# Designing a helical minibinder for flagellar FliJ

FliJ is a small coiled-coil protein of the export machinery that builds the bacterial flagellum. The version here comes from Gammaproteobacteria, and the sequence may cover only one domain of it.

Target sequence: MRAKRIQPIAKHADKKQEEAARAYAQSQQELAQAEKQLEQLLGYRDEYGRQLVSQSMNIEWLRDYQLFIVKINNAMEQAKTDIKNKQRNVEQKKLAWLKCRTRSKALNFVVEKYQHEEFVLQEKREQKETDEHGARVQGNKDNK

The site is a long helical surface running from the target's Gln33 to Lys86. Its middle is rich in aromatic residues (Tyr44, Tyr48 and Phe68), with Trp61 toward one end and Gln37, Gln78, Ala79 and Asp82 toward the other. The binder has 67 residues and lays two helices along this surface.

Starting binder: QLLRLLNIARRMLRRFLERVQRVADESNDDGDGERSERIRRIIRILEQFRQAVEQLIRRAEREERSQ

The predicted pose of the binder on its target:
């Protein structure tokens, strides 16, 4: 009765929690992928620099290297800023998921509590009906 | 802005790779195999670099479409 009225609300909250959990997980994957890609780019930049120095390249190659590195470093700094934004998005998705989880847990607790109360009340009614049948059969002395 | 900067870097990297490849081919044609091999090591690193930049570009493009 009360449980049947709350169950659809609890199921909707469960669904919302699952959606939030997927959004949180997706945001974590996006951050991790961005961090890995930037780390790879930094590694290749550093190795290129080491190889260029070890090869004693002429002045023309050094100038080309410097122009290229300035452009790459600018892109890398923007990528670092975008990673900070992704970190904030992960935190926002985590907080949203925690709110949905709390609501889902609270509603499911209420459903379980009402189901137990309904079960106990049903057992009391069945026991009382059994006791009343026995009392009617045993005697006509319902003085109390 | 990130996508714009990455596209600029990709274009410069492609042009730089083309110049370095020509130098490696000229060194090989001149019979300087040691210089040619040193330059080919640089080319391999630059190709890995280009691939990493292109992966970042693809991700940035996906993110722009999702906004």
């Amino acid at each position: 009765m009360r449980a049947k009225r709350i169950q659809p609300i609890a199921k909707h909250a469960d669904k919302k929690q699952e959606e939030a959990a997927r959004a949180y997980a997706q945001s974590q994957q996006e951050l991790a992928q961005a961090e890995k890609q930037l780390e790879q780019l930094l590694g290749y930049r550093d190795e290129y620099g080491r190889q260029l120095v070890s090869q004693s390249m002429n002045i023309e190659w050094l100038r080309d290297y410097q122009l290229f590195i300035v452009k790459i470093n600018n892109a890398m700094e923007q990528a670092k800023t975008d990673i900070k934004n992704k970190q904030r998005n992960v935190e926002q998705k985590k907080l949203a998921w925690l709110k949905c989880r709390t609501r889902s847990k609270a509603l499911n607790f209420v459903v379980e509590k009402y189901q137990h109360e309904e079960f106990v009340l049903q057992e009391k009614r069945e026991q009382k009906e059994t006791d009343e049948h026995g009392a009617r059969v045993q005697g006509n002395k319902d003085n109390k | 802005q990130l996508l714009r900067l990455l596209n600029i870097a990709r274009r410069m990297l492609r042009r730089f790779l083309e110049r370095v490849q020509r130098v490696a081919d000229e060194s090989n044609d001149d019979g300087d195999g040691e210089r040619s091999e040193r330059i080919r090591r640089i080319i391999r690193i630059l190709e890995q670099f280009r691939q990493a930049v292109e992966q970042l570009i693809r991700r940035a493009e996906r993110e722009e479409r999702s906004q």

Every structure and outcome here is a computational prediction, and none has been measured. Each variant is made from the best design so far and compared with it. Mutated residues always belong to the binder, and the partners they touch belong to FliJ.

## Around the aromatic residues

What happens with isoleucine in place of Val20, which rests against the target's Trp61 from the first helix? The score is essentially unchanged. Isoleucine meets the same ring and finds no new partner, so its extra carbon seems to add little. The starting design stays.

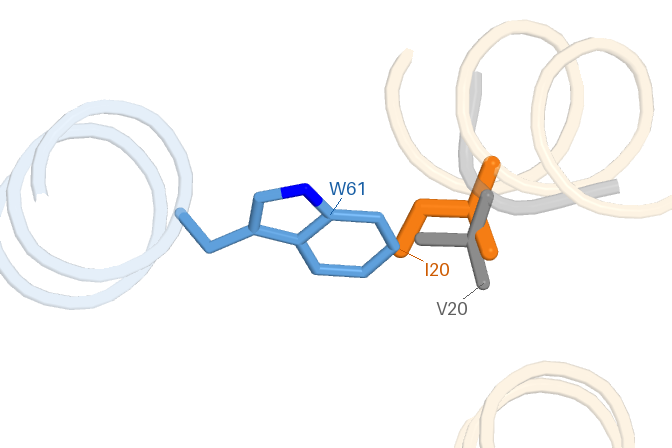
Isoleucine in place of Val20 beside the target's Trp61, with the old side chain gray, the new one orange and target residues blue. Each close-up shows one of several predicted models, with close polar atoms joined by dashes; the text counts only contacts that most of the models share.

What about alanine in place of Ile45 together with tryptophan in place of Phe49? Ile45 lies along the target's Glu47, Tyr48 and Gln51, while Phe49 sits among Leu41, Tyr44, Arg45, Phe68, Ile72 and Met76. This variant is less likely to bind, by the model, and is dropped. It has no reliable predicted placement, so its contacts cannot be read. Tryptophan may crowd an enclosed space, or alanine may leave too much surface uncovered; the pair cannot tell us which.

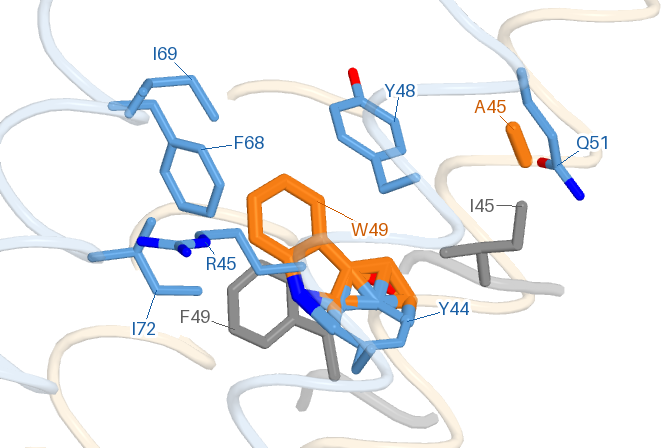
Tryptophan in place of Phe49 and alanine in place of Ile45, with target residues including Tyr44, Tyr48, Phe68 and Ile72.

## The start of the first helix

Leu2 covers the target's Gln78, Ala79 and Asp82, and Val23, far along the same helix, touches Trp61. How does the binder fare with histidine in place of Leu2 and glycine in place of Val23? It is inferior by the score, and the model cannot place it with confidence. Histidine is more polar than leucine, and glycine both removes a side chain and tends to loosen a helix, so either could be responsible.

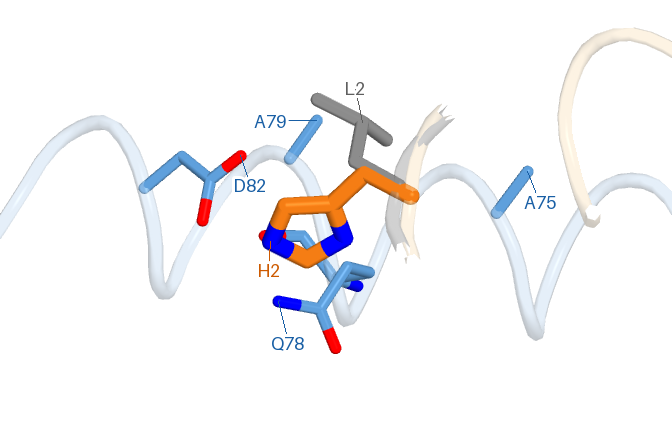
Histidine in place of Leu2, laid onto the earlier design's pose, with the target's Ala75, Gln78, Ala79 and Asp82.

And if the only mutation is threonine in place of Leu2, on that same patch? A weaker binder is expected, again without a dependable pose. This time the loss belongs to position 2 alone. Threonine is shorter, more polar and less suited to a helix, which suggests that leucine's nonpolar reach toward the target's Ala79 matters.

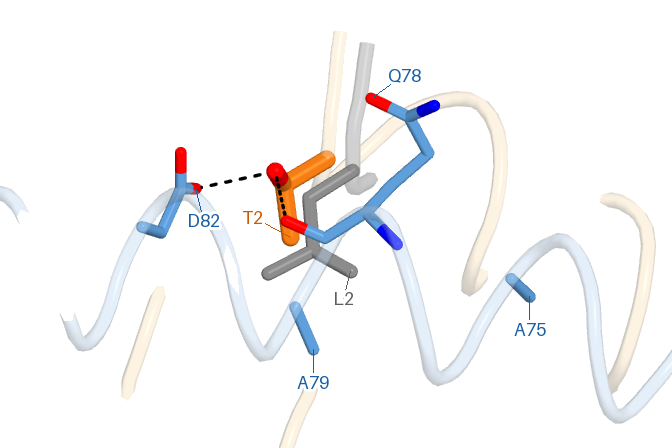
Threonine in place of Leu2, with the target's Ala75, Gln78, Ala79 and Asp82.

Leu5 leans on the target's Ala75 and Gln78, and Glu63, in the second helix, forms a salt bridge with Lys86. What follows from isoleucine in place of Leu5 and leucine in place of Glu63? By the model, binding becomes less likely, and the arrangement of the complex is uncertain. Leucine cannot pair with lysine's charge, while isoleucine branches near the backbone and may fit awkwardly. Neither explanation is isolated, and the starting design remains the best so far.

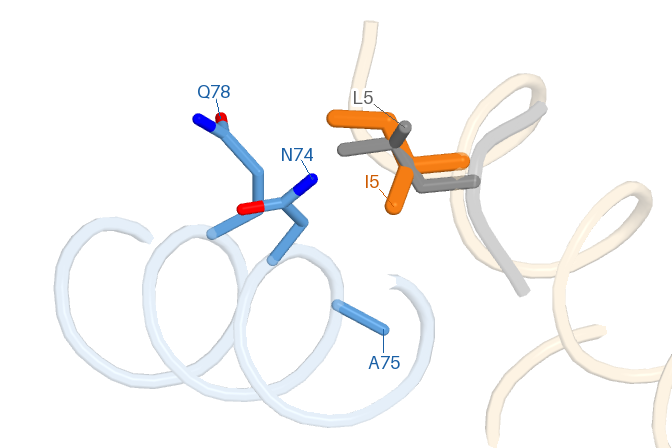
Isoleucine in place of Leu5, with the target's Asn74, Ala75 and Gln78.

## Along the second helix

Suppose we put tyrosine in place of Ile42 and phenylalanine in place of Gln48: how do the two rings fare? Ile42 nestles among the target's Tyr48, Gln55, Met57 and Trp61, and the binder's Gln48 lies against Tyr44. The variant is inferior by the score and yields no trustworthy pose. Aromatic rings can stack well, but they need room, and one or both may lack it here.

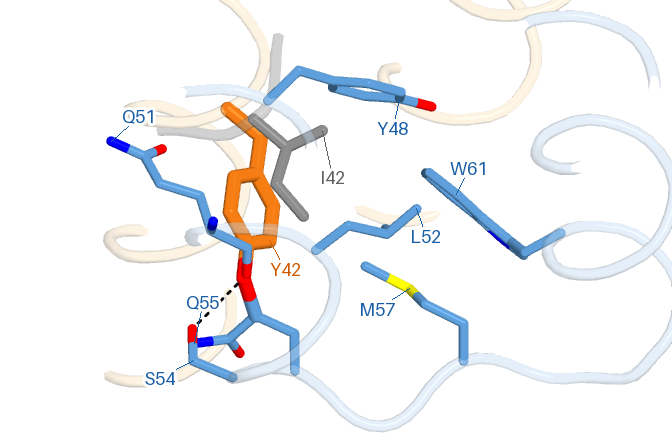
Tyrosine in place of Ile42, with target residues including Tyr48, Gln55, Met57 and Trp61.

What does methionine do in place of Leu56, whose partner is the target's Gln37? This variant is expected to be a much stronger binder, and it becomes the best design so far. Met56 keeps Gln37 and also reaches the target's Leu41, while elsewhere the binder's Ile42 loses touch with Met57. The likely reason for the gain is that a longer, unbranched, flexible side chain can extend to a nonpolar surface that leucine misses.

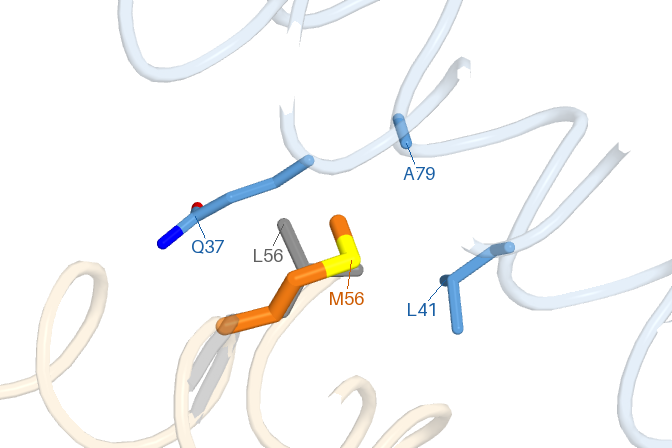
Methionine in place of Leu56, with the target's Gln37, Leu41 and Ala79.

## The edges of the interface

Does alanine in place of Arg15 matter, when that arginine has no lasting contact with FliJ? The variant is about as likely to bind, by the model. Alanine makes no steady contact either, and it suits a helix, which probably explains the tolerance. Arg15 is retained.

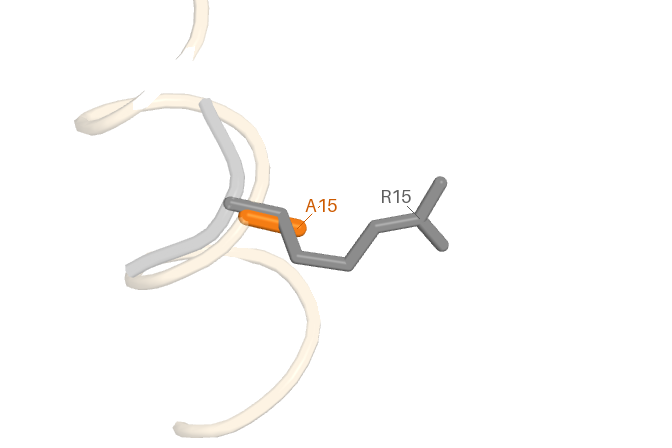
Alanine in place of Arg15, with no target residue close enough to be drawn.

What about glycine in place of Ile8, which lies against the target's Lys71? The score stays about level. Glycine gives up the contact, so this packing against a flexible lysine appears to contribute little. With nothing gained, Ile8 stays.

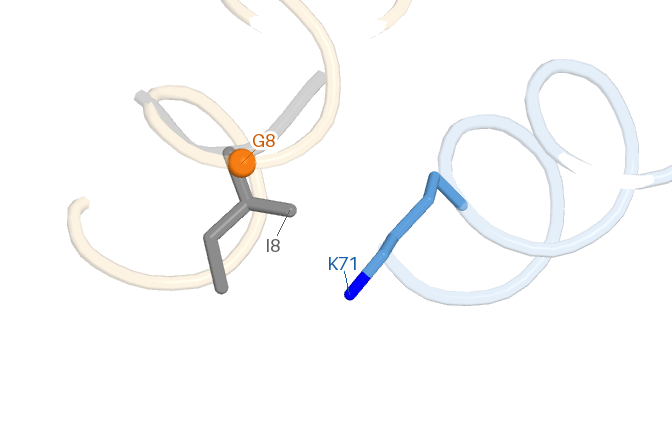
Glycine in place of Ile8, with the target's Lys71.

Ile39 touches the target's Trp61, so what comes of valine in place of Ile39? Predicted binding is much the same, and the mutation is not kept. Valine still reaches the ring, suggesting that the extra carbon is dispensable. A hydrogen bond involving the backbone also appears between the binder's Gln55 and the target's Gln37, with no evident benefit.

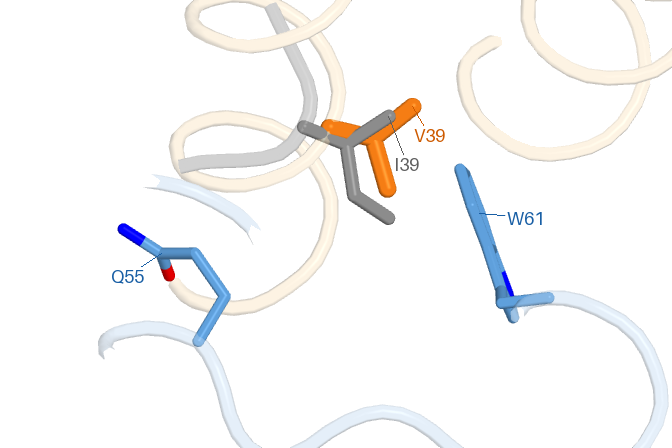
Valine in place of Ile39, with the target's Gln55 and Trp61.

## The packing faces of both helices

In the best design so far, Leu5 touches the target's Asn74, Ala75 and Gln78, and Ile42 touches Tyr48, Gln55 and Trp61. What is the effect of alanine in place of Leu5 with leucine in place of Ile42? The pair is superior by the score, and both mutations are carried forward alongside Met56.

Ala5 keeps only Ala75, and Leu42 keeps Tyr48 and Trp61. The binder's Phe49 gains the target's Tyr48, while its Leu6, Ala9 and Ile39 lose Ala75, Ile72 and Trp61, respectively. A sparser set of contacts does not readily explain an improvement. Alanine and leucine both favor helices and may let the binder settle more comfortably, but neither can take the credit alone.

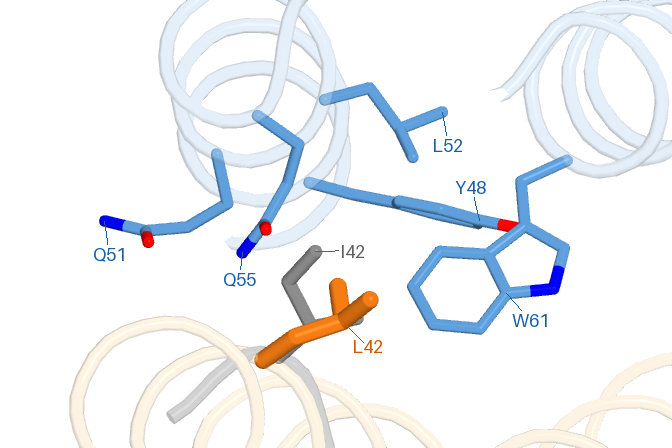
Leucine in place of Ile42, with the target's Tyr48, Gln51, Leu52, Gln55 and Trp61.

How does histidine in place of Leu2 fare when joined by asparagine in place of Phe16? Leu2 still covers the target's Gln78, Ala79 and Asp82, and Phe16 lies against Tyr48, Trp61 and Asp64. The model finds this variant far less likely to bind.

His2 stays on Gln78 and Ala79 and adds a backbone hydrogen bond to Gln78, but loses Asp82. Asn16 trades its packing for a hydrogen bond to Tyr48, and Trp61 is now touched by the binder's Arg19 and no longer by Val23. The new hydrogen bonds probably cannot repay the lost nonpolar cover, since polar groups must shed water to form them. How the loss divides between the mutations is unknown.

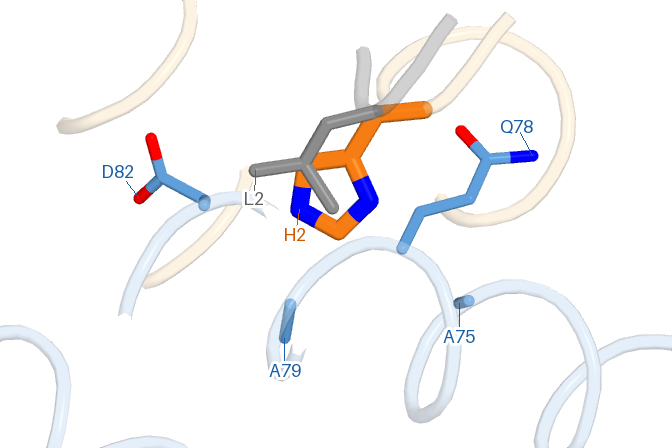
Histidine in place of Leu2, with the target's Ala75, Gln78, Ala79 and Asp82.

What if we take leucine in place of Phe16, on that same Tyr48, Trp61 and Asp64 patch, and alanine in place of Arg41, which touches the target's Gln51? The score hardly moves, so neither is adopted. Leu16 holds Tyr48 and Asp64 but not Trp61, Ala41 only grazes Gln51 and Gln55, and the binder's Phe49 loses Tyr48. Set beside the asparagine variant, this suggests that nonpolar bulk at position 16 matters more than a ring, although both variants carry a second mutation.

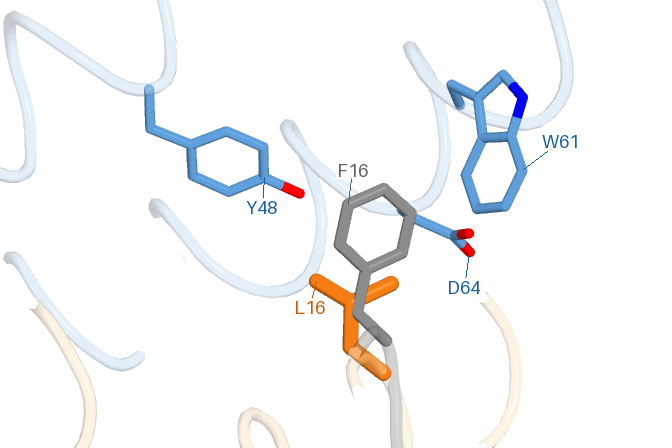
Leucine in place of Phe16, with the target's Tyr48, Trp61 and Asp64.

Now consider phenylalanine in place of Leu2, over the target's Gln78, Ala79 and Asp82, and alanine in place of Leu13, which presses on Phe68. Where does that leave the binder? It is expected to bind more weakly, and Leu2 and Leu13 stay.

Phe2 keeps leucine's partners, whereas Ala13 scarcely reaches Phe68. The binder's Phe16 loses Tyr48, and Phe49 loses Arg45 and Tyr48, although Leu42 gains Gln51 and Gln55 and Ile45 gains Gln51. A gap beside Phe68 may loosen the central packing, but the bulkier ring at position 2 could equally be shifting the helix.

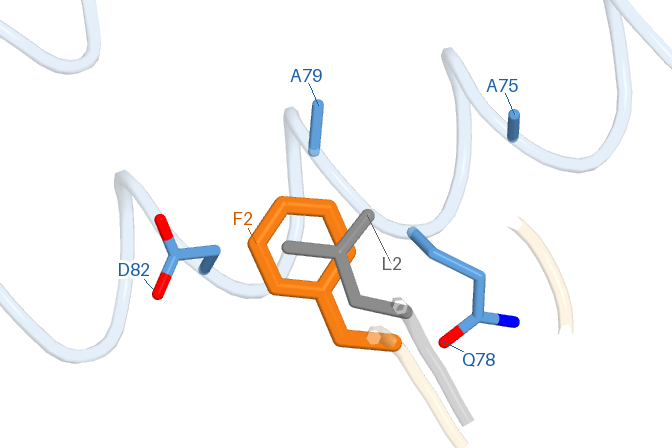
Phenylalanine in place of Leu2, with the target's Ala75, Gln78, Ala79 and Asp82.

## The outer surface

What happens when alanine in place of Arg15 is combined with valine in place of Ile39? Arg15 still has no steady partner, and Ile39 now only brushes the target's Gln55. Binding is about equally likely, by the model, and the best design so far stands. Ala15 remains free of contacts and Val39 brushes Gln55 in turn, consistent with both positions being peripheral.

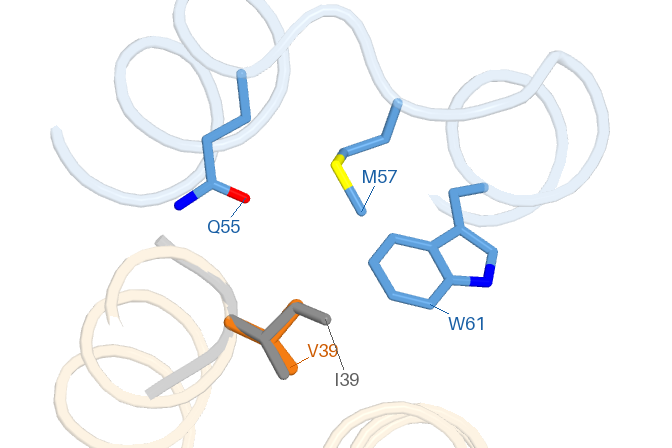
Valine in place of Ile39, with the target's Gln55, Met57 and Trp61.

Does leucine in place of Arg50, another residue without a stable partner on FliJ, change anything? By the score, it is neither superior nor inferior. Leucine finds no partner either, and a nonpolar side chain presumably helps only when it has something to cover. Arg50 stays.

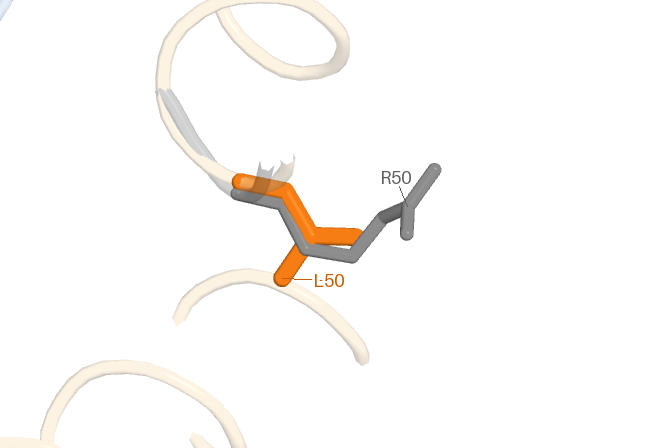
Leucine in place of Arg50, with no target residue close enough to be drawn.

## The middle of the second helix

Phe49 is surrounded by the target's Leu41, Tyr44, Arg45, Tyr48, Phe68 and Ile72. What comes of methionine in place of Phe49? The variant is expected to bind about as well, and phenylalanine is retained. Met49 loses Tyr48 and Ile72 but keeps the rest. Meanwhile the binder's Gln1 gains a backbone hydrogen bond to Gln78, Ala5 meets Gln78, and Leu42 meets Gln51. A flexible nonpolar chain seems able to fill enough of this space, perhaps helped by those adjustments.

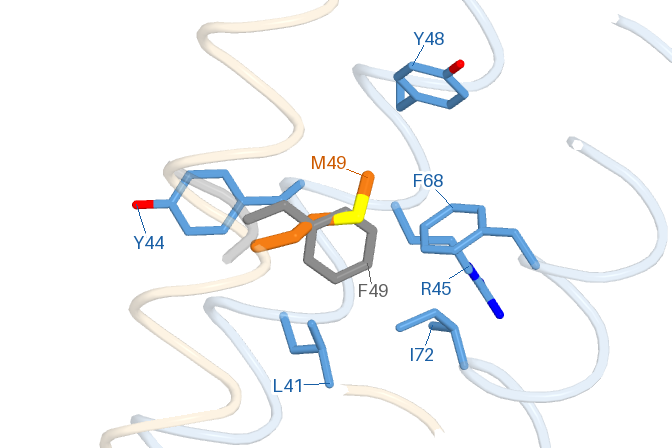
Methionine in place of Phe49, with the target's Leu41, Tyr44, Arg45, Tyr48, Phe68 and Ile72.

And what of glycine in place of Leu46, which rests on the target's Tyr48? The predicted outcome is about the same, so Leu46 stays. Gly46 makes only glancing contact with Tyr48, the binder's Phe49 loses that tyrosine, and Arg38 loses its backbone hydrogen bond to the target's Gln55. In the first helix, Leu6 gains Ala75, and Ala9 gains Lys71 and Ile72. These shifts may offset each other, though the contacts do not fully explain such tolerance.

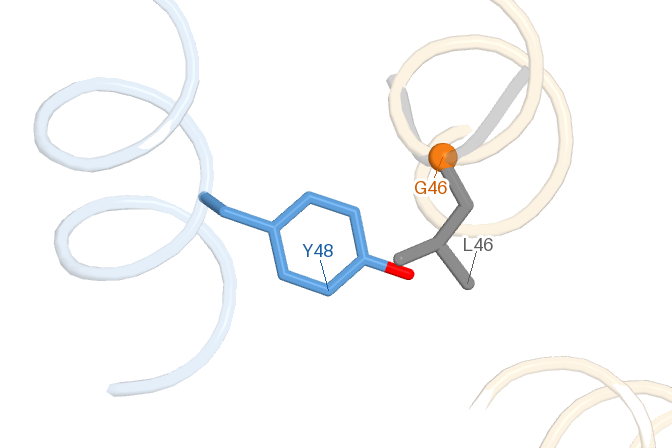
Glycine in place of Leu46, with the target's Tyr48.

## The resulting design

The best design overall has alanine in place of Leu5, leucine in place of Ile42 and methionine in place of Leu56. It is far superior to the start by the score, and its interface is predicted with confidence.

Final binder: QLLRALNIARRMLRRFLERVQRVADESNDDGDGERSERIRRLIRILEQFRQAVEQMIRRAEREERSQ

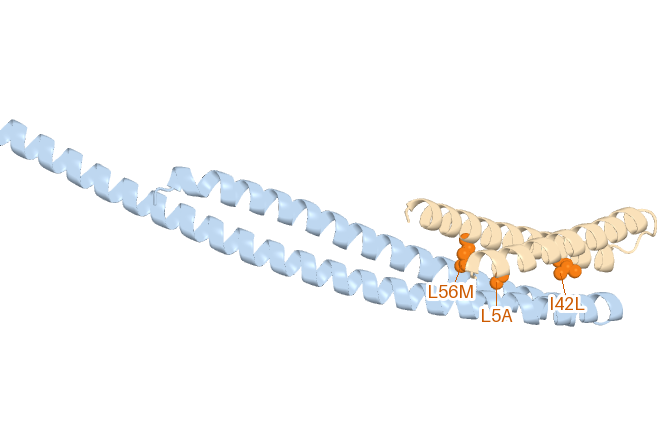
The whole final complex, with the target pale blue, the binder pale orange and the side chains that differ from the start as orange spheres.

## What FliJ wants from a binder

The predictions favor nonpolar side chains of well-matched shape along both helices. The clearest preference is for methionine at binder position 56, spanning the target's Gln37 and Leu41. Leucine is favored at position 2, over Gln78, Ala79 and Asp82, since every variant that replaces it fares worse. Alanine at 5 and leucine at 42 are favored as a pair.

In the middle, position 49 accepts phenylalanine or methionine against the target's Leu41, Tyr44 and Phe68, and position 16 accepts phenylalanine or leucine against Tyr48. The binder's Leu13, Val23 and Ile45 are sensible to keep, though each is changed only alongside another mutation. Around the edge, the model pairs the binder's Arg19 with the target's Glu60 and Asp64, Arg59 with Asp82, and Glu63 with Lys86, but no variant isolates the worth of these salt bridges. Binder positions 8, 15, 20, 39, 41, 46 and 50 tolerate the replacements tried without improving.

The predictions argue against threonine at position 2. Less certainly, because the evidence comes from paired mutations, they discourage polar residues in place of Leu2 or Phe16 and larger rings at positions 42, 48 and 49.